# Reading an antibody interface on a DUF3509 protein

The target is a DUF3509 domain-containing protein from Pseudomonadaceae, and the sequence used here may be just one domain of it.

Target sequence: MAEPLKFTDANTIIKGAFQPMLCAMTAQDQATFNVEVYAPNGTALLQRRIARVDLLDNSLLEAFICDSRARIERATHERLDWQVRYTRAS

Starting antibody Fv: VH: QVELVQSGAEVKKPGESLKISCKGSGYTFTDHFLGWVRQAPGKGLEWMGEIRPRRGDAEYSPSFQGQVTISADKSISTAYLQWSSLKASDTAMYYCARIKSGGHYFDYWGQGTLVTVSS VL: DIALTQPASVSGSPGQSITISCTGTSSGDISNTYVSWYQQHPGKAPKLMIYEDSKRPSGVSNRFSGSKSGNTASLTISGLQAEDEADYYCSSLFTVILIWVFGGGTKLTVL

Structure prediction before any mutation:
């Protein structure tokens, strides 16, 4: 049984997951967070919510990041060279 | 020379199925998204959806979600738009249009496919 | 309601300049999007005239120019010619929701 991530570790992971794009995460309530991703020029590329329990589950966080990357590539119309690699993005 | 060549005009009856095609040439088909745009007689342009040919995943306008299927066969550089059951209101000109890689615009357009649905 | 509003028609005489506007609705704010413009002659496919608010593709006359200020984009045609008589559409992609929108179109008449 995998142990939950610490919030500070999960926060660091998700904020770095979309480099070179800019990522912000803000609390919506005690149970959910808003994740926003912007291009360097300020164009909004992603606006999604993640449940706290999913954010703290390493497998669900990775799935959220990979799904979000695929959606960002639909917004940019290009294949992006993400700085952090995830094996599920094959 | 980038070219998008669409299948020929269609005359159909309500309830019939239809699949129209758009073949791209002069570029790497899997490097560009491809959109479908509808124009009813005497009306403006309406975005129907788009496809990412490399992955085969499509995105639909809310107005057309569940009404059509967008697909591609990247081995023959061809995208498709299909209906399972046509309605008279599907009478329109249908364009495929290439979305520039990394861009937010349609840089090349097919010649259009006229679909006429009447009893 | 996400829409781009254009005037239904504009007209001008040969040699004059005309401007076609494209304004986003409140839910379709284009201040932070890219706008593109398309020309369509009767019975023909649309042709890209302006992309990324103000850029011209190769082969498009410099008589065509684009701009955007706040929530309104503009296409300006200087030195108006008879061949400019066509329908003109603006378009934008709303990147968060992944929806393209075209404006309602503007018929340009050259008198």
């Amino acid at each position: 049984m995998a142990e939950p991530l610490k919030f500070t570790d999960a926060n660091t992971i998700i904020k770095g997951a979309f480099q070179p794009m800019l990522c912000a995460m803000t609390a919506q309530d005690q149970a959910t967070f808003n994740v926003e991703v912007y291009a360097p020029n300020g164009t909004a590329l992603l606006q999604r919510r993640i449940a706290r329990v999913d954010l703290l589950d390493n497998s669900l966080l990775e799935a959220f990041i990979c799904d979000s990357r695929a959606r960002i590539e639909r917004a940019t119309h290009e294949r992006l060279d993400w700085q952090v690699r995830y094996t599920r993005a094959s | 020379q980038v070219e998008l060549v669409q299948s020929g005009a269609e005359v159909k009856k309500p309830g019939e199925s239809l699949k129209i095609s758009c073949k791209g040439s002069g570029y790497t088909f899997t490097d560009h998204f491809l959109g479908w745009v509808r124009q009813a007689p005497g009306k403006g342009l309406e975005w129907m959806g788009e496809i990412r040919p490399r992955r085969g995943d499509a995105e639909y306008s809310p107005s057309f979600q569940g009404q059509v299927t967008i697909s591609a066969d990247k081995s023959i550089s061809t995208a498709y738009l299909q209906w399972s059951s046509l309605k008279a209101s599907d009478t329109a000109m249908y364009y495929c249009a290439r979305i520039k890689s990394g861009g937010h615009y349609f840089d090349y357009w097919g010649q259009g496919t006229l679909v006429t649905v009447s009893s | 309601d996400i829409a781009l509003t254009q005037p239904a028609s504009v007209s001008g005489s040969p040699g004059q300049s005309i401007t076609i506007s494209c304004t986003g609705t409140s839910s379709g704010d284009i201040s932070n999007t890219y706008v593109s413009w398309y020309q369509q002659h009767p019975g023909k496919a649309p042709k890209l005239m302006i992309y990324e608010d103000s850029k011209r593709p190769s082969g498009v006359s410099n008589r065509f120019s684009g701009s955007k200020s706040g929530n309104t984009a503009s296409l300006t045609i200087s030195g108006l010619q008879a061949e400019d008589e066509a329908d003109y559409y603006c378009s934008s992609l709303f990147t968060v929701i992944l929806i393209w929108v075209f404006g309602g179109g503007t018929k340009l008449t050259v008198l």

The site joins a helix and its following loop, from R71 to R79, with a loop and strand from N41 to Q47. Numbering is sequential along each chain and follows no antibody scheme. Every structure and binding effect described here is predicted, and none is measured.

In the starting design, heavy-chain E50, D57 and E59 form salt bridges with target R74. Heavy-chain F33 and I99 and light-chain W100 gather around target H77, while CDR-L3 reaches across the helix and strand. Each variant is made from, and compared with, the best design so far.

## CDR-L3 and the tip of CDR-H3

With light-chain V96M, predicted binding weakens. The valine rests against target A44 and Q47 and makes a backbone hydrogen bond to R71. The variant cannot be placed reliably, so it is only an inference that the longer methionine fits this space poorly.

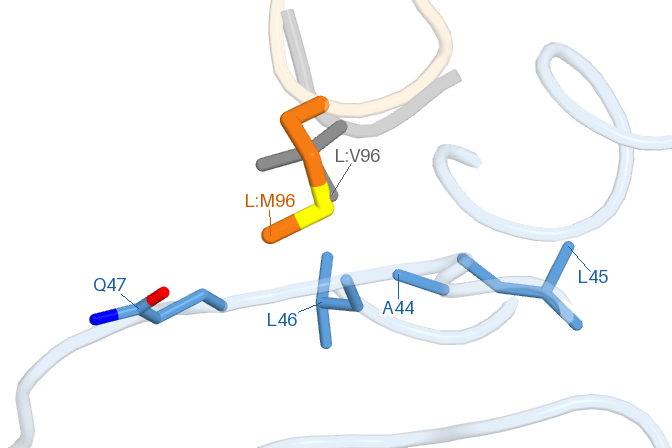
Light-chain V96M near target A44, L45, L46 and Q47, with the old side chain gray, the new one orange and target residues blue. Here and below, any dashes link polar atoms that lie close in one sampled model; a bond that most other predictions lack is treated as absent in the text.

The heavy-chain G103E/light-chain Y34N variant shows poorer predicted binding. Heavy-chain G103 makes a backbone hydrogen bond to target H77, whereas light-chain Y34 only grazes target N41. Replacing glycine may strain the loop, but there is no dependable model of the new complex, and either mutation could be responsible.

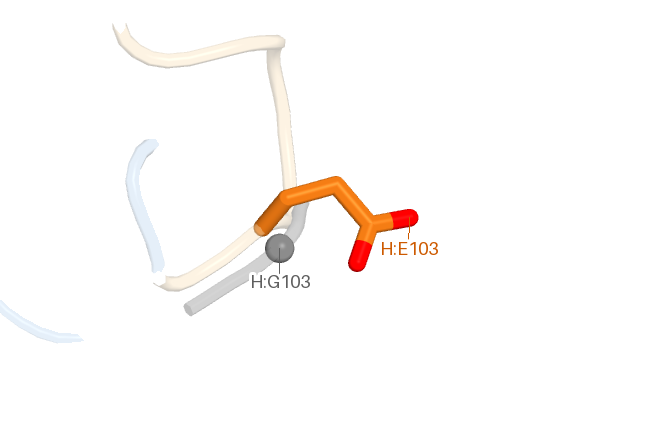
Heavy-chain G103E, with no target residue near enough to be drawn.

When heavy-chain G102N is present, the binder's hold is expected to loosen. G102 pairs with target H77 through a backbone-to-backbone hydrogen bond. The new contacts are uncertain, but glycine's small size and flexibility may be what allow such a close approach.

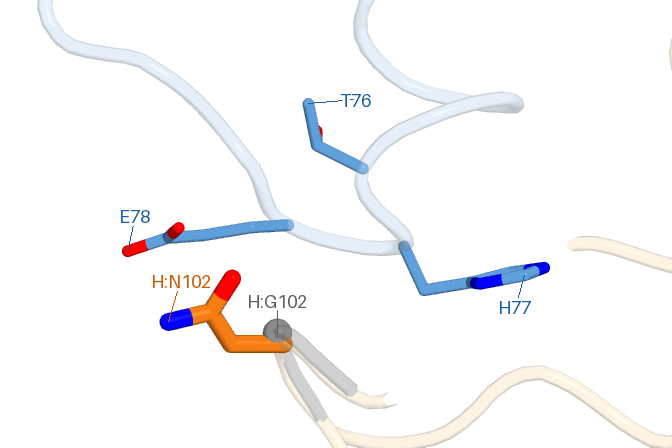
Heavy-chain G102N beside target T76, H77 and E78.

For light-chain T95F/W100Y, the prediction is greatly reduced binding. T95 hydrogen-bonds to the backbone of target A44 and touches A75, while W100 lies against target H77. Phenylalanine lacks threonine's hydroxyl, and tyrosine offers less ring surface than tryptophan. Either could matter, and the variant finds no convincing placement.

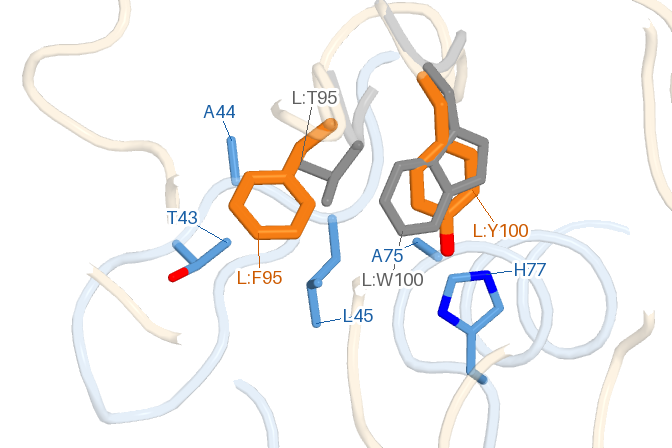
Light-chain T95F/W100Y laid onto the earlier design's pose, with target T43, A44, L45, A75 and H77.

## CDR-H2 and target R79

The expected effect of heavy-chain R54E/R55D on affinity is beneficial. R54 holds a positive charge near target R79, and R55 just brushes target A70. Both acidic replacements form salt bridges with R79, so exchanging repulsion for attraction is the likely explanation. The gain comes even though heavy-chain R52 loses its bridge to target E73 and now sits near R79 itself. Both mutations are carried forward.

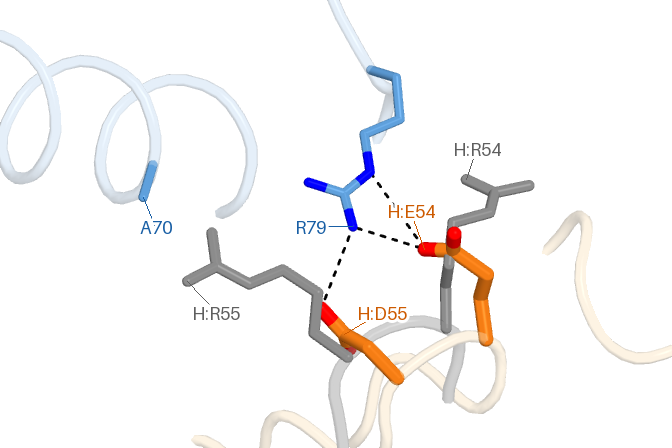
Heavy-chain R54E/R55D with target A70 and R79.

## Around target A44, A75 and H77

With heavy-chain F33Y/light-chain T95F, predicted binding weakens sharply. The first mutation adds a hydroxyl to a ring that contacts target H77, and the second removes one that can bond to target A44. No reliable structure emerges. T95F is common to this loss and an earlier large one, which casts suspicion on it without isolating it.

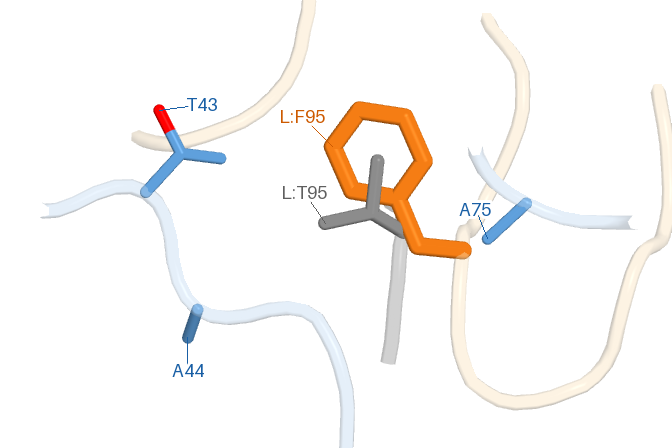
Light-chain T95F near target T43, A44 and A75.

The light-chain L93F variant shows better predicted binding. Leucine scarcely reaches target A75 and H77, but phenylalanine packs against both, probably filling spare room. Heavy-chain E50 also settles against target H77 and heavy-chain E59 against target R74, while light-chain T95 gives up its A75 contact. L93F joins the best design so far.

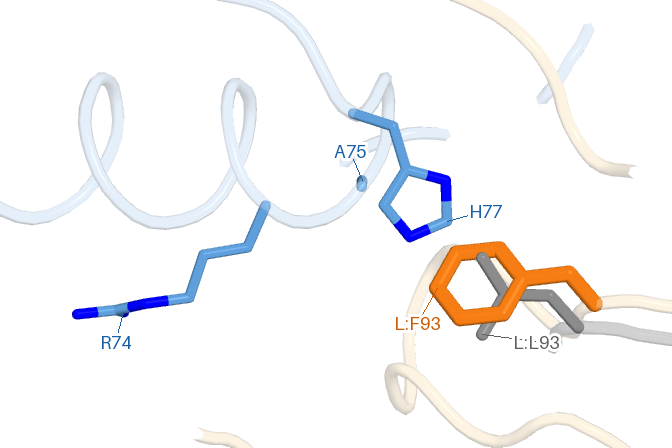
Light-chain L93F with target R74, A75 and H77.

Given heavy-chain F33T/light-chain T95Y, the binder's hold is predicted to loosen. The new threonine still meets target H77. The tyrosine contacts target T43 and L45 but loses the hydrogen bond to A44. Packing by heavy-chain E50 and E59 disappears too, and fresh contacts with target T76 and L46 apparently fail to compensate.

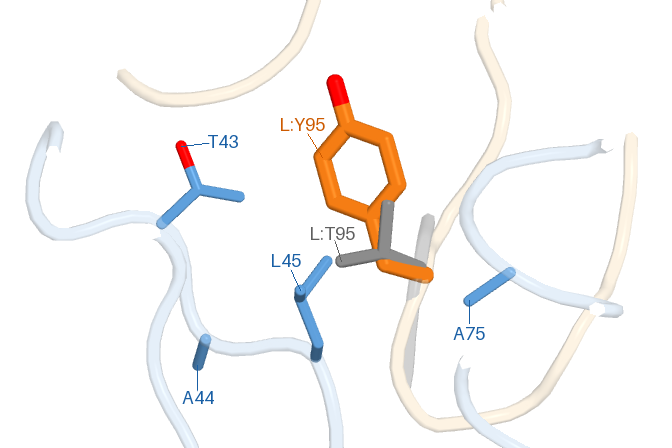
Light-chain T95Y among target T43, A44, L45 and A75.

For heavy-chain F33T/light-chain V96S, the computed result is greatly reduced binding, with no trustworthy arrangement of the complex. The pair removes an aromatic ring beside target H77 and a nonpolar contact with target A44 and Q47. The previous variant also carries F33T and suffers less, which hints that the polar serine is costly.

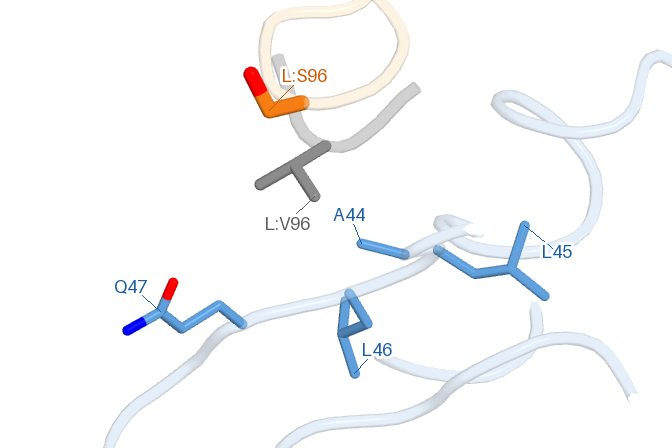
Light-chain V96S near target A44, L45, L46 and Q47.

The modelled effect of heavy-chain R52Y/light-chain T95L on affinity is strongly detrimental. Tyrosine removes a positive charge near target R74 and R79 and leans on R79. Leucine touches target A75 but gives up the T43 contact and the hydrogen bond to A44. Packing is also lost at target R71, R74 and H77, so any electrostatic relief seems outweighed.

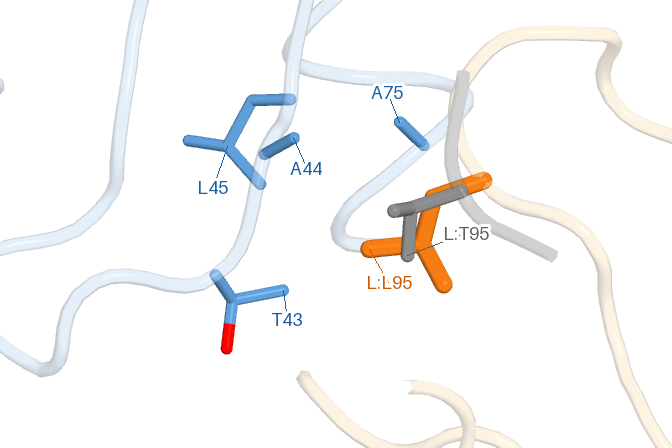
Light-chain T95L with target T43, A44, L45 and A75.

## The target loops at N41 and E78

With heavy-chain D55Y/light-chain Y34S, predicted binding holds about steady. The heavy-chain residue loses its salt bridge to target R79, and the light-chain residue loses the hydrogen bond it now makes to target N41. Both contacts appear dispensable, the first perhaps because heavy-chain E54 remains available to R79. Neither mutation is kept.

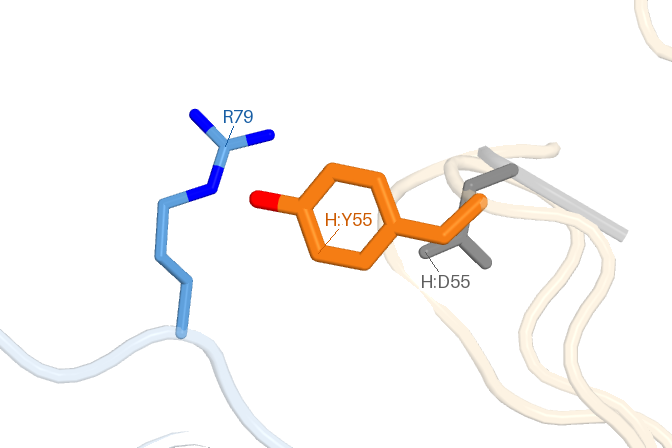
Heavy-chain D55Y beside target R79.

The heavy-chain S101L/light-chain T33N variant shows better computed binding. Serine only skims target H77 and E78, whereas leucine lies against E78. Light-chain position 33 goes from no steady contact to a faint one with target T43. The mutations are carried forward together, with their separate contributions unknown.

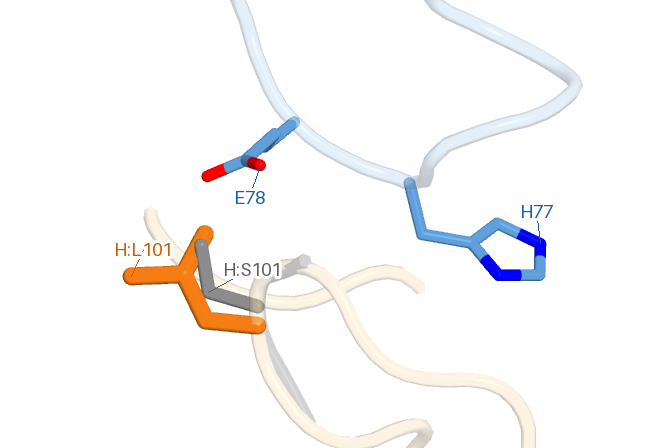
Heavy-chain S101L with target H77 and E78.

## The heavy-chain loops along target R74 to R79

Once heavy-chain R52S is present, the binder's hold is expected to loosen. Despite lying near the positive charges of target R74 and R79, the arginine by now packs against R79. Serine makes no lasting contact, although heavy-chain F33 gains one with R74. The arginine's bulk may be worth more than its charge costs, particularly among acidic neighbours.

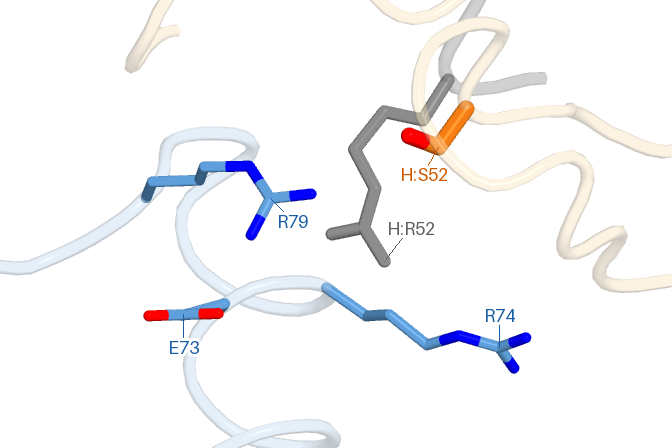
Heavy-chain R52S near target E73, R74 and R79.

For heavy-chain L101N, the prediction is essentially unchanged binding, and leucine stays. Asparagine makes only glancing contact with target H77 and E78. Packing on E78 therefore does not readily explain the earlier gain from heavy-chain S101L/light-chain T33N, whose cause remains open.

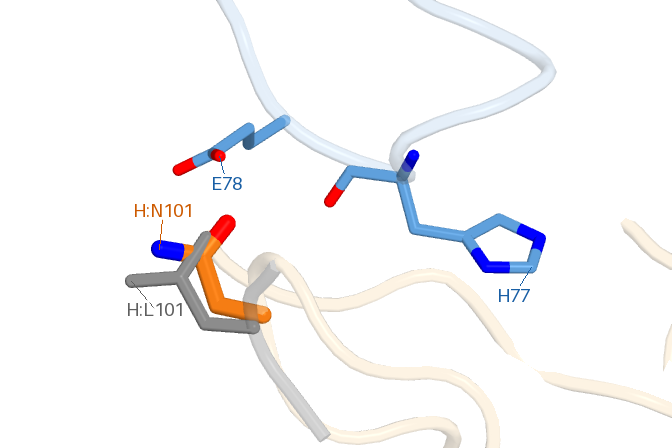
Heavy-chain L101N with target H77 and E78.

The expected effect of heavy-chain G102L/light-chain V96S on affinity is severely detrimental. Leucine adds bulk where the backbone meets target H77, and serine removes nonpolar surface facing target A44 and Q47. The new geometry is unresolved, but the result agrees with the earlier losses involving these positions.

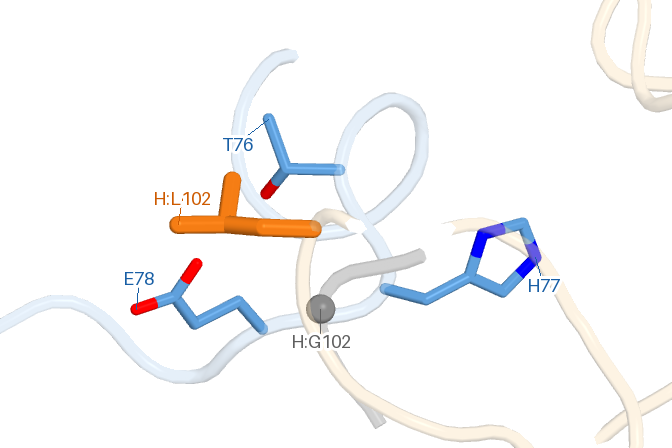
Heavy-chain G102L beside target T76, H77 and E78.

With heavy-chain D55S/H104E, predicted binding weakens greatly. Position 55 trades its salt bridge with target R79 for a hydrogen bond to target D67, and position 104 loses its bond to the backbone of target A75. The binder shifts, so that heavy-chain F33 and E50 leave target H77 and engage R71. Since the D55 bridge seemed dispensable earlier, H104E is the likelier cause: a charged glutamate cannot donate a hydrogen bond to a backbone carbonyl as histidine can.

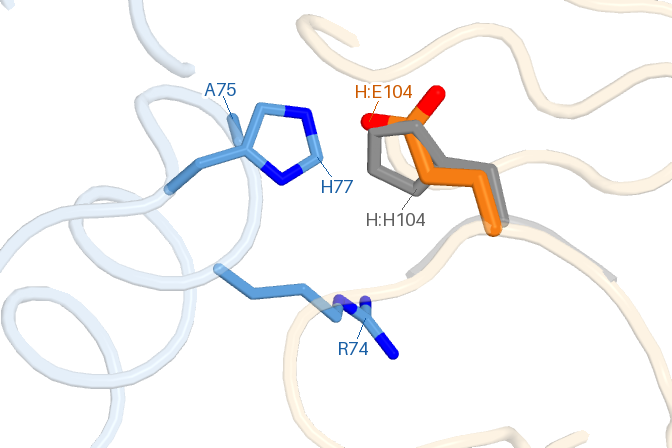
Heavy-chain H104E with target R74, A75 and H77, the old binder laid onto the new pose.

The heavy-chain R52Y/light-chain W100T variant shows far poorer predicted binding. It replaces the arginine lying against target R79 and swaps the broad ring beside target H77 for a small side chain. Its contacts cannot be assigned with confidence. Both positions figure in earlier large losses, so the blame cannot be divided.

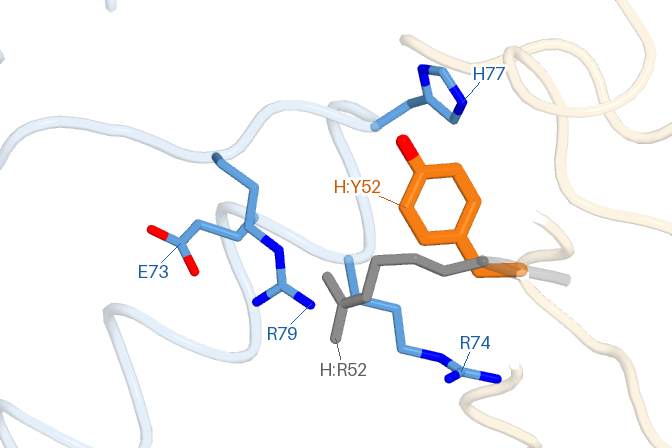
Heavy-chain R52Y near target E73, R74, H77 and R79.

## The whole interface

The best design overall carries heavy-chain R54E/R55D/S101L and light-chain T33N/L93F. Its predicted binding is far better than that of the start, and its interface is modelled with confidence.

Its sequence: VH: QVELVQSGAEVKKPGESLKISCKGSGYTFTDHFLGWVRQAPGKGLEWMGEIRPEDGDAEYSPSFQGQVTISADKSISTAYLQWSSLKASDTAMYYCARIKLGGHYFDYWGQGTLVTVSS VL: DIALTQPASVSGSPGQSITISCTGTSSGDISNNYVSWYQQHPGKAPKLMIYEDSKRPSGVSNRFSGSKSGNTASLTISGLQAEDEADYYCSSFFTVILIWVFGGGTKLTVL

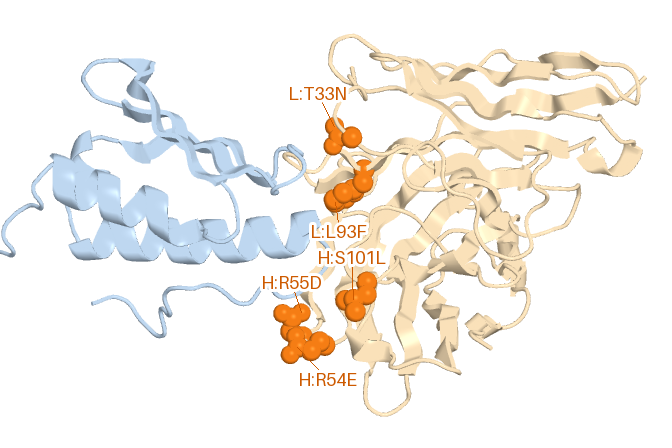
The whole final complex, with the target pale blue, the binder pale orange and side chains that differ from the start as orange spheres.

The predictions favor a binder that surrounds target H77 with aromatic and nonpolar side chains: heavy-chain F33 and I99, and light-chain F93 and W100. Of these, only F93 is tested alone. They also favor glycines at heavy-chain 102 and 103 for backbone bonding to H77, and a hydrogen-bond donor such as histidine at heavy-chain 104, facing target A75.

Opposite target R74 and R79, the preference is for a largely acidic CDR-H2, with heavy-chain E54, D57 and E59, though heavy-chain R52 is worth keeping. Along the strand and helix, it is for a small hydrogen-bonding threonine at light-chain 95 and a compact nonpolar valine at 96, with light-chain L98 covering the helix. Heavy-chain 55 and 101 appear more tolerant.

The changes the predictions discourage are arginines at both heavy-chain 54 and 55, side chains on the CDR-H3 glycines, bulk at light-chain 95 or 96, and smaller residues around target H77. Several of these warnings rest on paired mutations alone.